Mutational analysis of a minibinder against Cmr5

The target is the CRISPR type III-B/RAMP module-associated protein Cmr5 from Clostridiaceae.

Target sequence: MEKKQILQKVEEVRKTNFLNNKDIGSTNIKSLSAMVLNADCYEEIELFIKYKTGKGNGWEKTLPNSKQKFGDFIINKIREIKNASKDDKEAIKNISLFFGYLYWLKRGLEG

Starting binder sequence: DKIKKEIRKRLRKLSRLSNEAIMLMSDDDFMFLVELAASDLDDEEKIQEAKEKAENPEAVIKLVEIKRERRILREQLKELN

The two are predicted to dock like this:
Amino acid sequence: MEKKQILQKVEEVRKTNFLNNKDIGSTNIKSLSAMVLNADCYEEIELFIKYKTGKGNGWEKTLPNSKQKFGDFIINKIREIKNASKDDKEAIKNISLFFGYLYWLKRGLEG
Amino acid sequence: DKIKKEIRKRLRKLSRLSNEAIMLMSDDDFMFLVELAASDLDDEEKIQEAKEKAENPEAVIKLVEIKRERRILREQLKELN
């Protein structure tokens, strides 16, 4: 999966305007990115985001123009990345890039 | 069994070191880490860019090496099971 395609999915997150508010801070995204850098398989990442969404911490909040939870929206994005990747090893690398770029997006929004 | 315990102990130590260092990294250094980890230290242009531009390039490179060592150790555990 090319870097441009990963950045397009980051733009899809930006377009929701969810990150413009303070429901999820950049530290929360950085913590997730660190977990992904050390993950063994894709399913571990998806389960962790489901856990965060169930626990709250902002991941359970809905998108501004939708009833879809942010955590569920992000799971859909990383599934798209996983399905576009040759194997779990490549999927984890691409998802790591996705969350790294997402962190930078959030940091830019925070100023 | 004894070998498995030693591998798990090493993995816990590496995870602890990695987590603490990552959360303290500058935004620029963190992004170098993410991109170098994605290439598995295989992108010489990115390595050189990090050496020239990162605030602490030695820390960035060491963290990618830690990620690689953790992956190797996890594969060893798999083979022992």

Every structure and binding outcome described here is computed rather than measured.

1. The first mutant combines S18H and V34D. In the starting design, which serves as the parent, S18 in helix 1 grazes target N38, and V34 in helix 2 rests against target L97. Compared with the parent, the pair produces far looser predicted binding and is discarded. No reliable model of the complex emerges. Placing a charge against a hydrophobic leucine is a likely cause, although the two mutations cannot be separated.

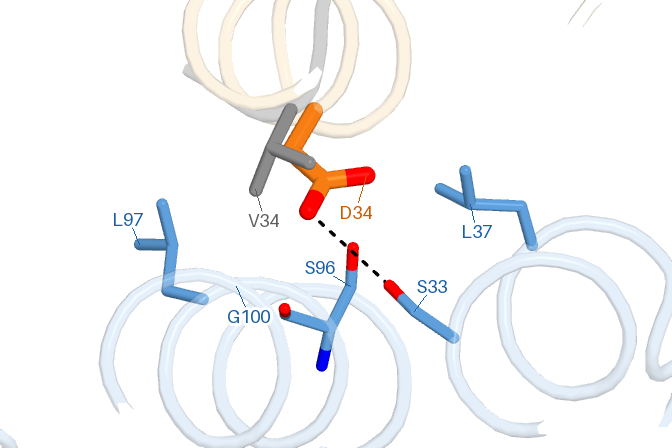
V34D beside target L37, L97 and G100, with the old side chain in gray, the new one in orange and target residues in blue. Throughout, dashed lines are the polar contacts of just the one model drawn; the discussion ignores those that don't recur across predictions.

2. L33Y and E35F both alter helix 2. Binder L33 lies against target L37, while E35 forms a salt bridge with target K3 and a hydrogen bond with target Y101. The mutant shows improved predicted binding and becomes the parent. Y33 keeps the L37 contact, and F35 meets target L97, Y101 and W104, while binder M31 loses touch with Y101. Aromatic rings plausibly suit these hydrophobic surfaces, but either mutation could account for the gain.

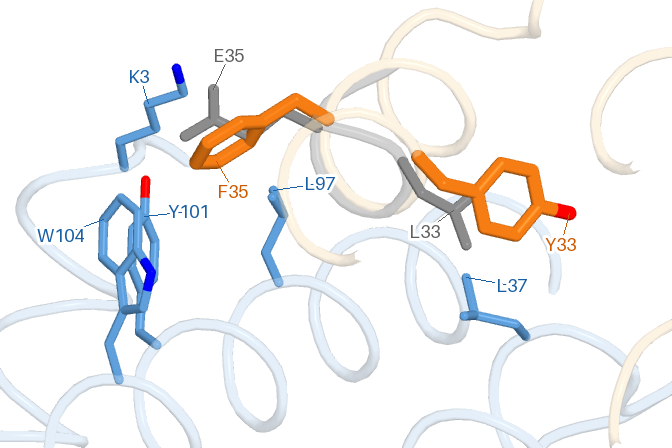
L33Y and E35F with target K3, L37, L97, Y101 and W104.

3. A37S adds a hydroxyl to a helix 2 residue that only brushes target L37 and K93. For this mutant, predicted binding is much higher, and the mutation is carried forward. The serine makes the same marginal contacts as the alanine. Elsewhere, binder M23 gains a backbone hydrogen bond to target K30, binder R74 settles against target D40, and binder D27 loses its packing with target R107. A small shift of the whole binder may be involved, since the serine's own contacts do not explain the gain.

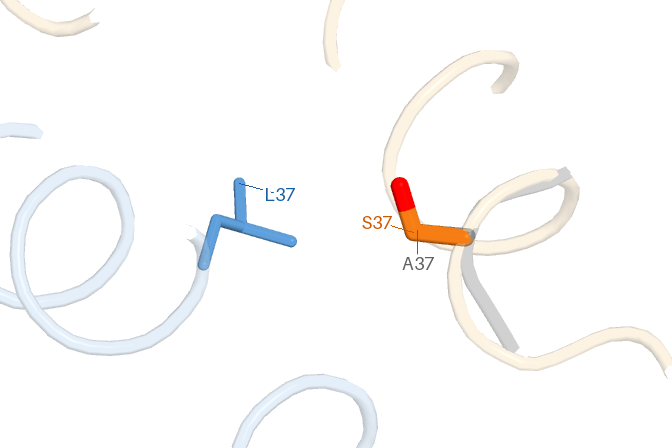
Binder mutation A37S next to target L37.

4. F30Y modifies a helix 2 ring that sits among target K30, S33 and Y103. Relative to the parent, the mutant is predicted to bind worse, so F30 stays. The tyrosine keeps these contacts and adds a hydrogen bond to S33. That bond may not repay the cost of stripping water from the hydroxyl or making room for it.

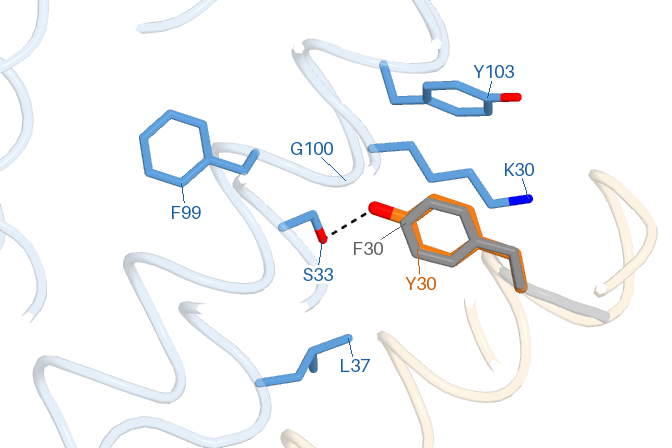
Binder mutation F30Y among target K30, S33, L37, F99, G100 and Y103.

5. I22L changes a helix 1 residue touching target A34, and Y33F removes the hydroxyl from the ring against target L37. Together they produce far looser modelled binding than the parent, and neither is kept. L22 touches target A34 and L37 and makes a backbone hydrogen bond to target K30, while F33 remains against L37. These contacts leave the loss unexplained, though the branching of isoleucine or the tyrosine hydroxyl could matter.

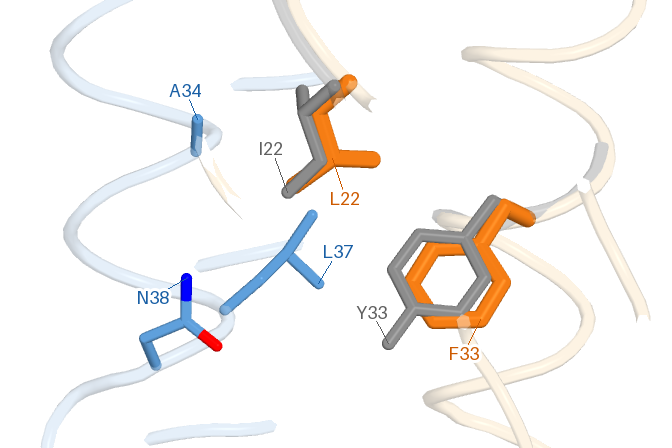
I22L and Y33F with target A34, L37 and N38.

6. F35Y is paired with K67G. Binder F35 contacts target L97, Y101 and W104, and K67 in helix 4 hydrogen-bonds to the backbone of target L37. The mutant shows sharply reduced predicted binding, and the parent stands. Y35 trades W104 for target K3 and adds a hydrogen bond to Y101, while G67 has no lasting contact. Binder D27 gains packing with target R107, and binder D40 a salt bridge with target K89. Glycine removes the lysine's hydrogen bond and may destabilize the helix, but F35Y could also contribute.

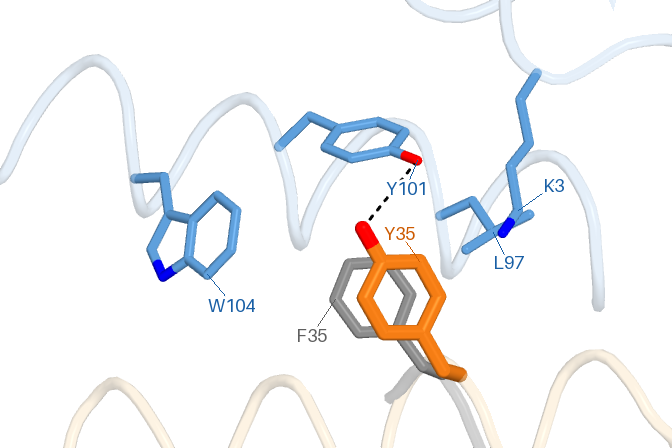
F35Y with target K3, L97, Y101 and W104.

7. The next mutant carries D27S and R70F. In helix 2, D27 leans on and hydrogen-bonds to target Y103 and forms a salt bridge with target R107. In helix 4, R70 hydrogen-bonds to the backbone of target N38. For this pair, computed binding is lower, and both are dropped. S27 still touches Y103 and hydrogen-bonds to both Y103 and R107, whereas F70 simply lies against N38. Losing the charge pair, the arginine's hydrogen bond or both probably accounts for the decline.

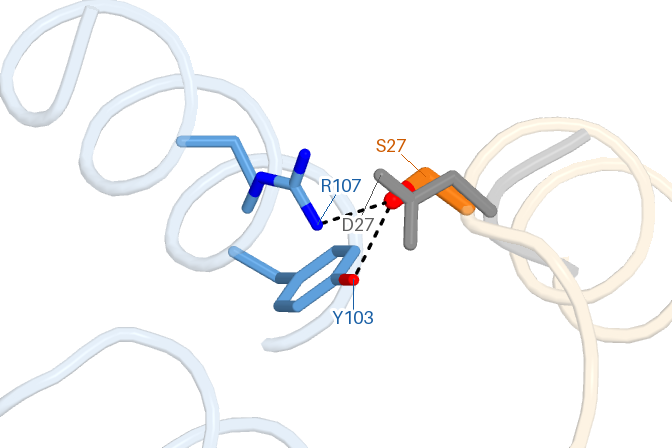
D27S beside target Y103 and R107.

8. M23Y accompanies F35V. M23 in helix 1 lies along target K30 and S31, with a backbone hydrogen bond to K30, and F35 covers target L97, Y101 and W104. Relative to the parent, the mutant is expected to bind far worse and is set aside. Its position on the target is uncertain. A rigid ring may fit poorly where flexible methionine lay, and valine is both smaller than phenylalanine and less suited to a helix.

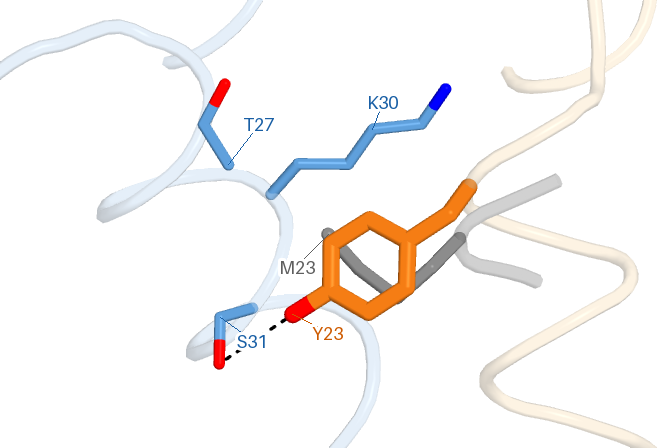
M23Y with target T27, K30 and S31.

9. M23N and R70S replace the methionine against target K30 and S31 and the arginine bonded to the backbone of target N38. Compared with the parent, they produce much looser predicted binding and are not adopted. The complex cannot be modelled with confidence. Both replacements are short and polar, so they may sacrifice hydrophobic contact at position 23 and reach at position 70.

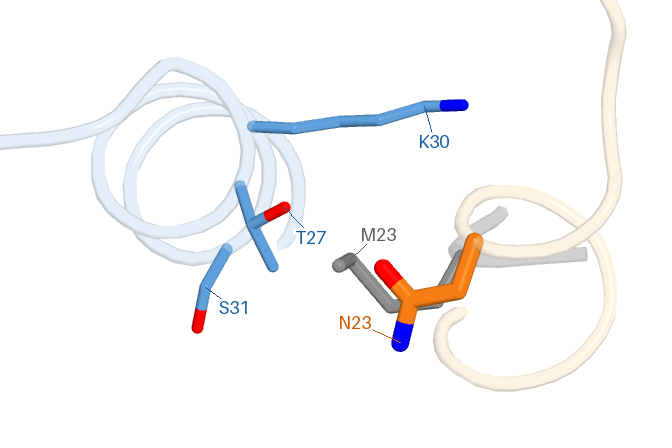
M23N with target T27, K30 and S31.

10. F35E restores the starting glutamate in place of the ring touching target L97, Y101 and W104. The mutant shows essentially unchanged predicted binding, and the parent keeps F35. E35 recovers the salt bridge with target K3 and the hydrogen bond with Y101, and binder D27 gains packing against target R107. Polar and aromatic contacts thus appear interchangeable here. This hints that L33Y supplied the gain in mutant 2, although the background now includes A37S.

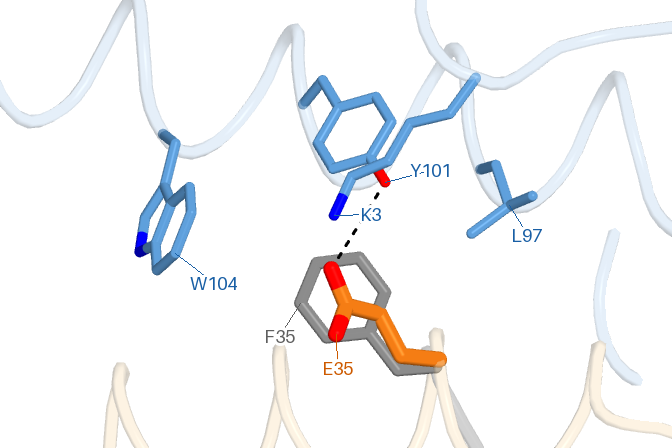
F35E with target K3, L97, Y101 and W104.

11. D27L and F30V change two helix 2 neighbours of target Y103. Binder D27 also pairs with target R107, and binder F30 also touches target K30 and S33. For this mutant, predicted binding is far lower, leaving the parent in place. No dependable binding arrangement is found. Leucine cannot reproduce the aspartate's polar bonds, and valine probably leaves much of the ring's space empty; either could disrupt this patch.

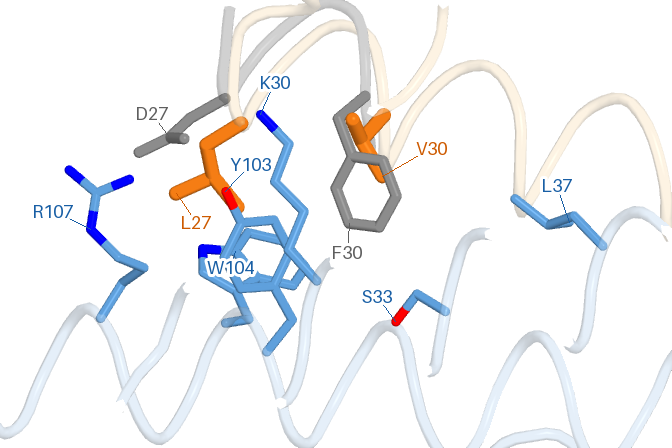
D27L and F30V near target K30, S33, Y103 and R107.

12. S18K is combined with D40L. In the current parent, S18 hydrogen-bonds to target N38, and the binder's loop residue D40 forms a salt bridge with target K93. Relative to that parent, the mutant is predicted to bind far worse and is discarded. Its placement is too uncertain to assign contacts. A long lysine may crowd N38, and leucine offers K93 no opposite charge, but their shares in the loss are unknown.

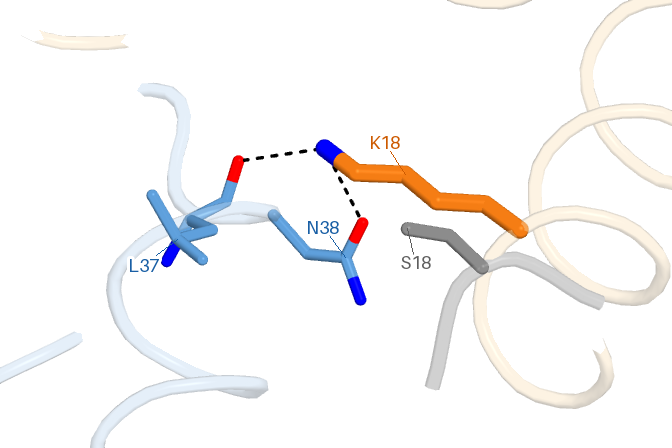
S18K beside target L37 and N38.

13. S15T and R70K both lie near target N38, which S15 in helix 1 only skims and whose backbone accepts a hydrogen bond from R70. Compared with the parent, the pair produces tighter predicted binding, and this mutant becomes the new parent. T15 now rests against N38, and K70 hydrogen-bonds to that residue. The added methyl group and the different donor may enclose the asparagine more snugly, though neither is tested alone.

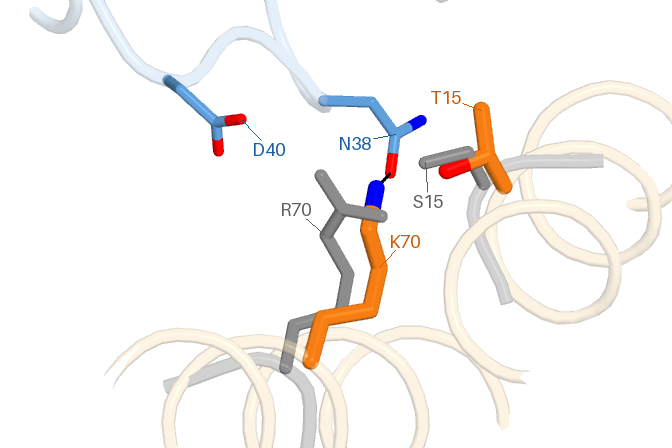
S15T and R70K with target N38 and D40.

14. S18T adds a methyl group to the serine that hydrogen-bonds to target N38. The mutant shows greatly reduced predicted binding, so S18 is retained. T18 loses the hydrogen bond and hardly reaches N38. Binder I22 also loses contact with target L37, and binder M23 its backbone bond to target K30. Binder D27 and D40 gain packing with target R107 and K93 respectively, while binder K46 approaches the like-charged target K3. The branched side chain probably displaces helix 1, and the earlier losses with histidine and lysine, though each came with another mutation, also fit a tight space.

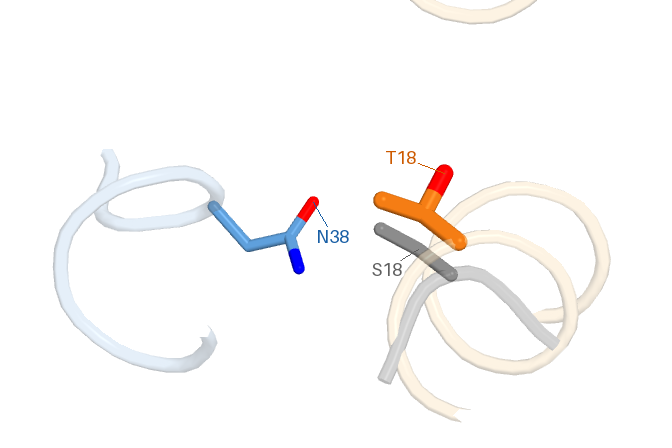
S18T beside target N38.

15. M25L and D42T are both loop mutations. M25 makes a backbone hydrogen bond to target K30, and D42 has no persistent partner on the target. For this pair, predicted binding is about steady, and the parent is kept. L25 preserves the bond and T42 remains free, although binder I22 loses its own backbone bond to K30. The tolerance probably reflects how little either side chain contributes to the interface.

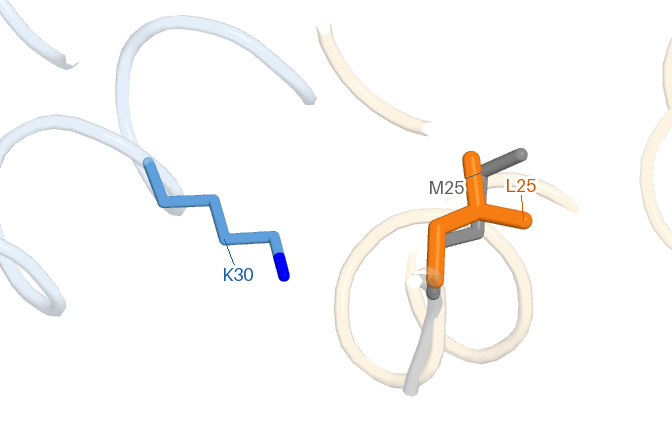
M25L beside target K30.

16. M23E and K70Y replace the methionine lying along target K30 and S31 and the lysine bonded to target N38. Relative to the parent, the mutant is expected to bind far worse and is not carried forward. No convincing complex is obtained, so there is no evidence that glutamate pairs with K30. Every mutant lacking M23 has fared very poorly, which suggests a need for its flexible nonpolar chain, although each carries a second mutation.

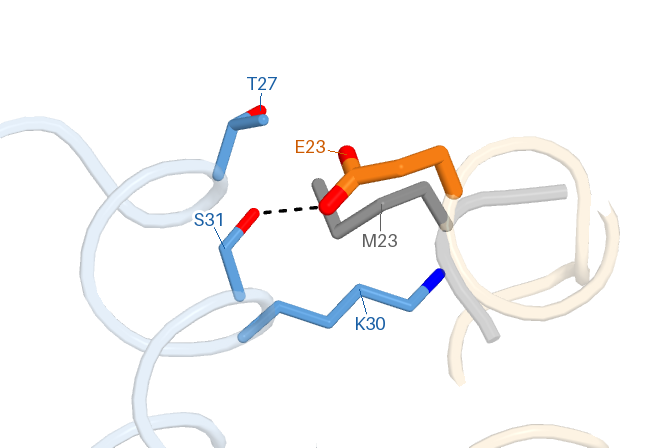
M23E with target T27, K30 and S31.

17. K67A and K78R alter helix 4, where K67 hydrogen-bonds to the backbone of target L37 and K78 makes no sustained contact. Compared with the parent, they produce looser predicted binding and are dropped. Neither new residue engages the target. Binder M23 loses its backbone bond to target K30, while binder D27 gains packing with target R107. Loss of the K67 bond is the likelier cause, consistent with mutant 6, but neither mutant isolates it.

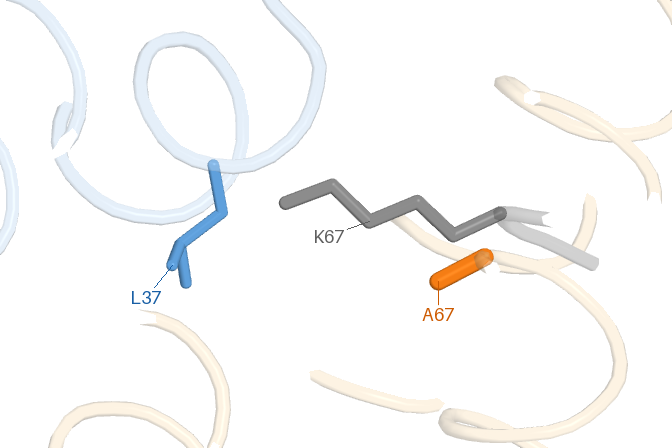
K67A beside target L37.

The best design overall is mutant 13, which carries S15T, L33Y, E35F, A37S and R70K. It is predicted to bind far better than the starting design, and its interface is modelled with confidence.

Final binder sequence: DKIKKEIRKRLRKLTRLSNEAIMLMSDDDFMFYVFLSASDLDDEEKIQEAKEKAENPEAVIKLVEIKREKRILREQLKELN

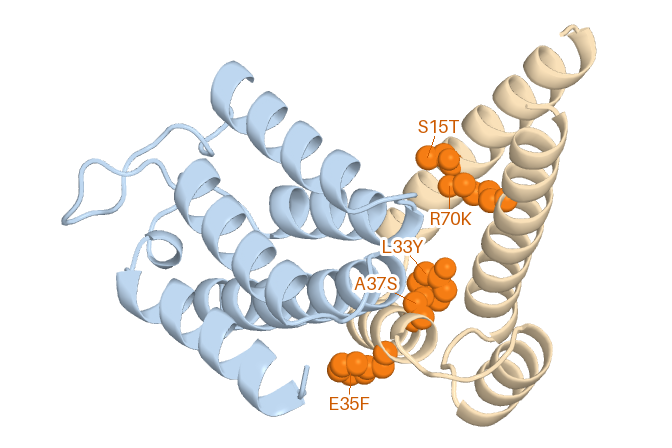
The whole final complex, with the target in pale blue, the binder in pale orange and side chains that differ from the start as orange spheres.

The predictions favor a hydrophobic face on binder helix 2. F30 sits among target K30, S33 and Y103, M31 meets target G100 and W104, Y33 covers target L37, and V34 and A38 rest on target L97. Binder position 35 accepts either phenylalanine or glutamate, while serine is strongly preferred to alanine at binder position 37, for reasons its contacts do not reveal. On helix 1, nonpolar I22 lies against target A34 and L37, and M23 against target K30 and S31. Both join binder M25 in making backbone hydrogen bonds to K30.

Around this face, the predictions favor closely fitted polar contacts. Target N38 is surrounded by binder T15, S18, N19 and K70, and binder K67 reaches the backbone of target L37. Salt bridges join binder D27 to target R107 and binder R74 to target D40. The clearest changes to avoid in the binder are enlarging S18 and adding a hydroxyl to F30, since single mutants isolate both. Double mutants argue, less conclusively, against placing a charge at V34, shrinking F30, replacing M23, removing the charge of D27 or shortening K67, and against combining I22L with Y33F.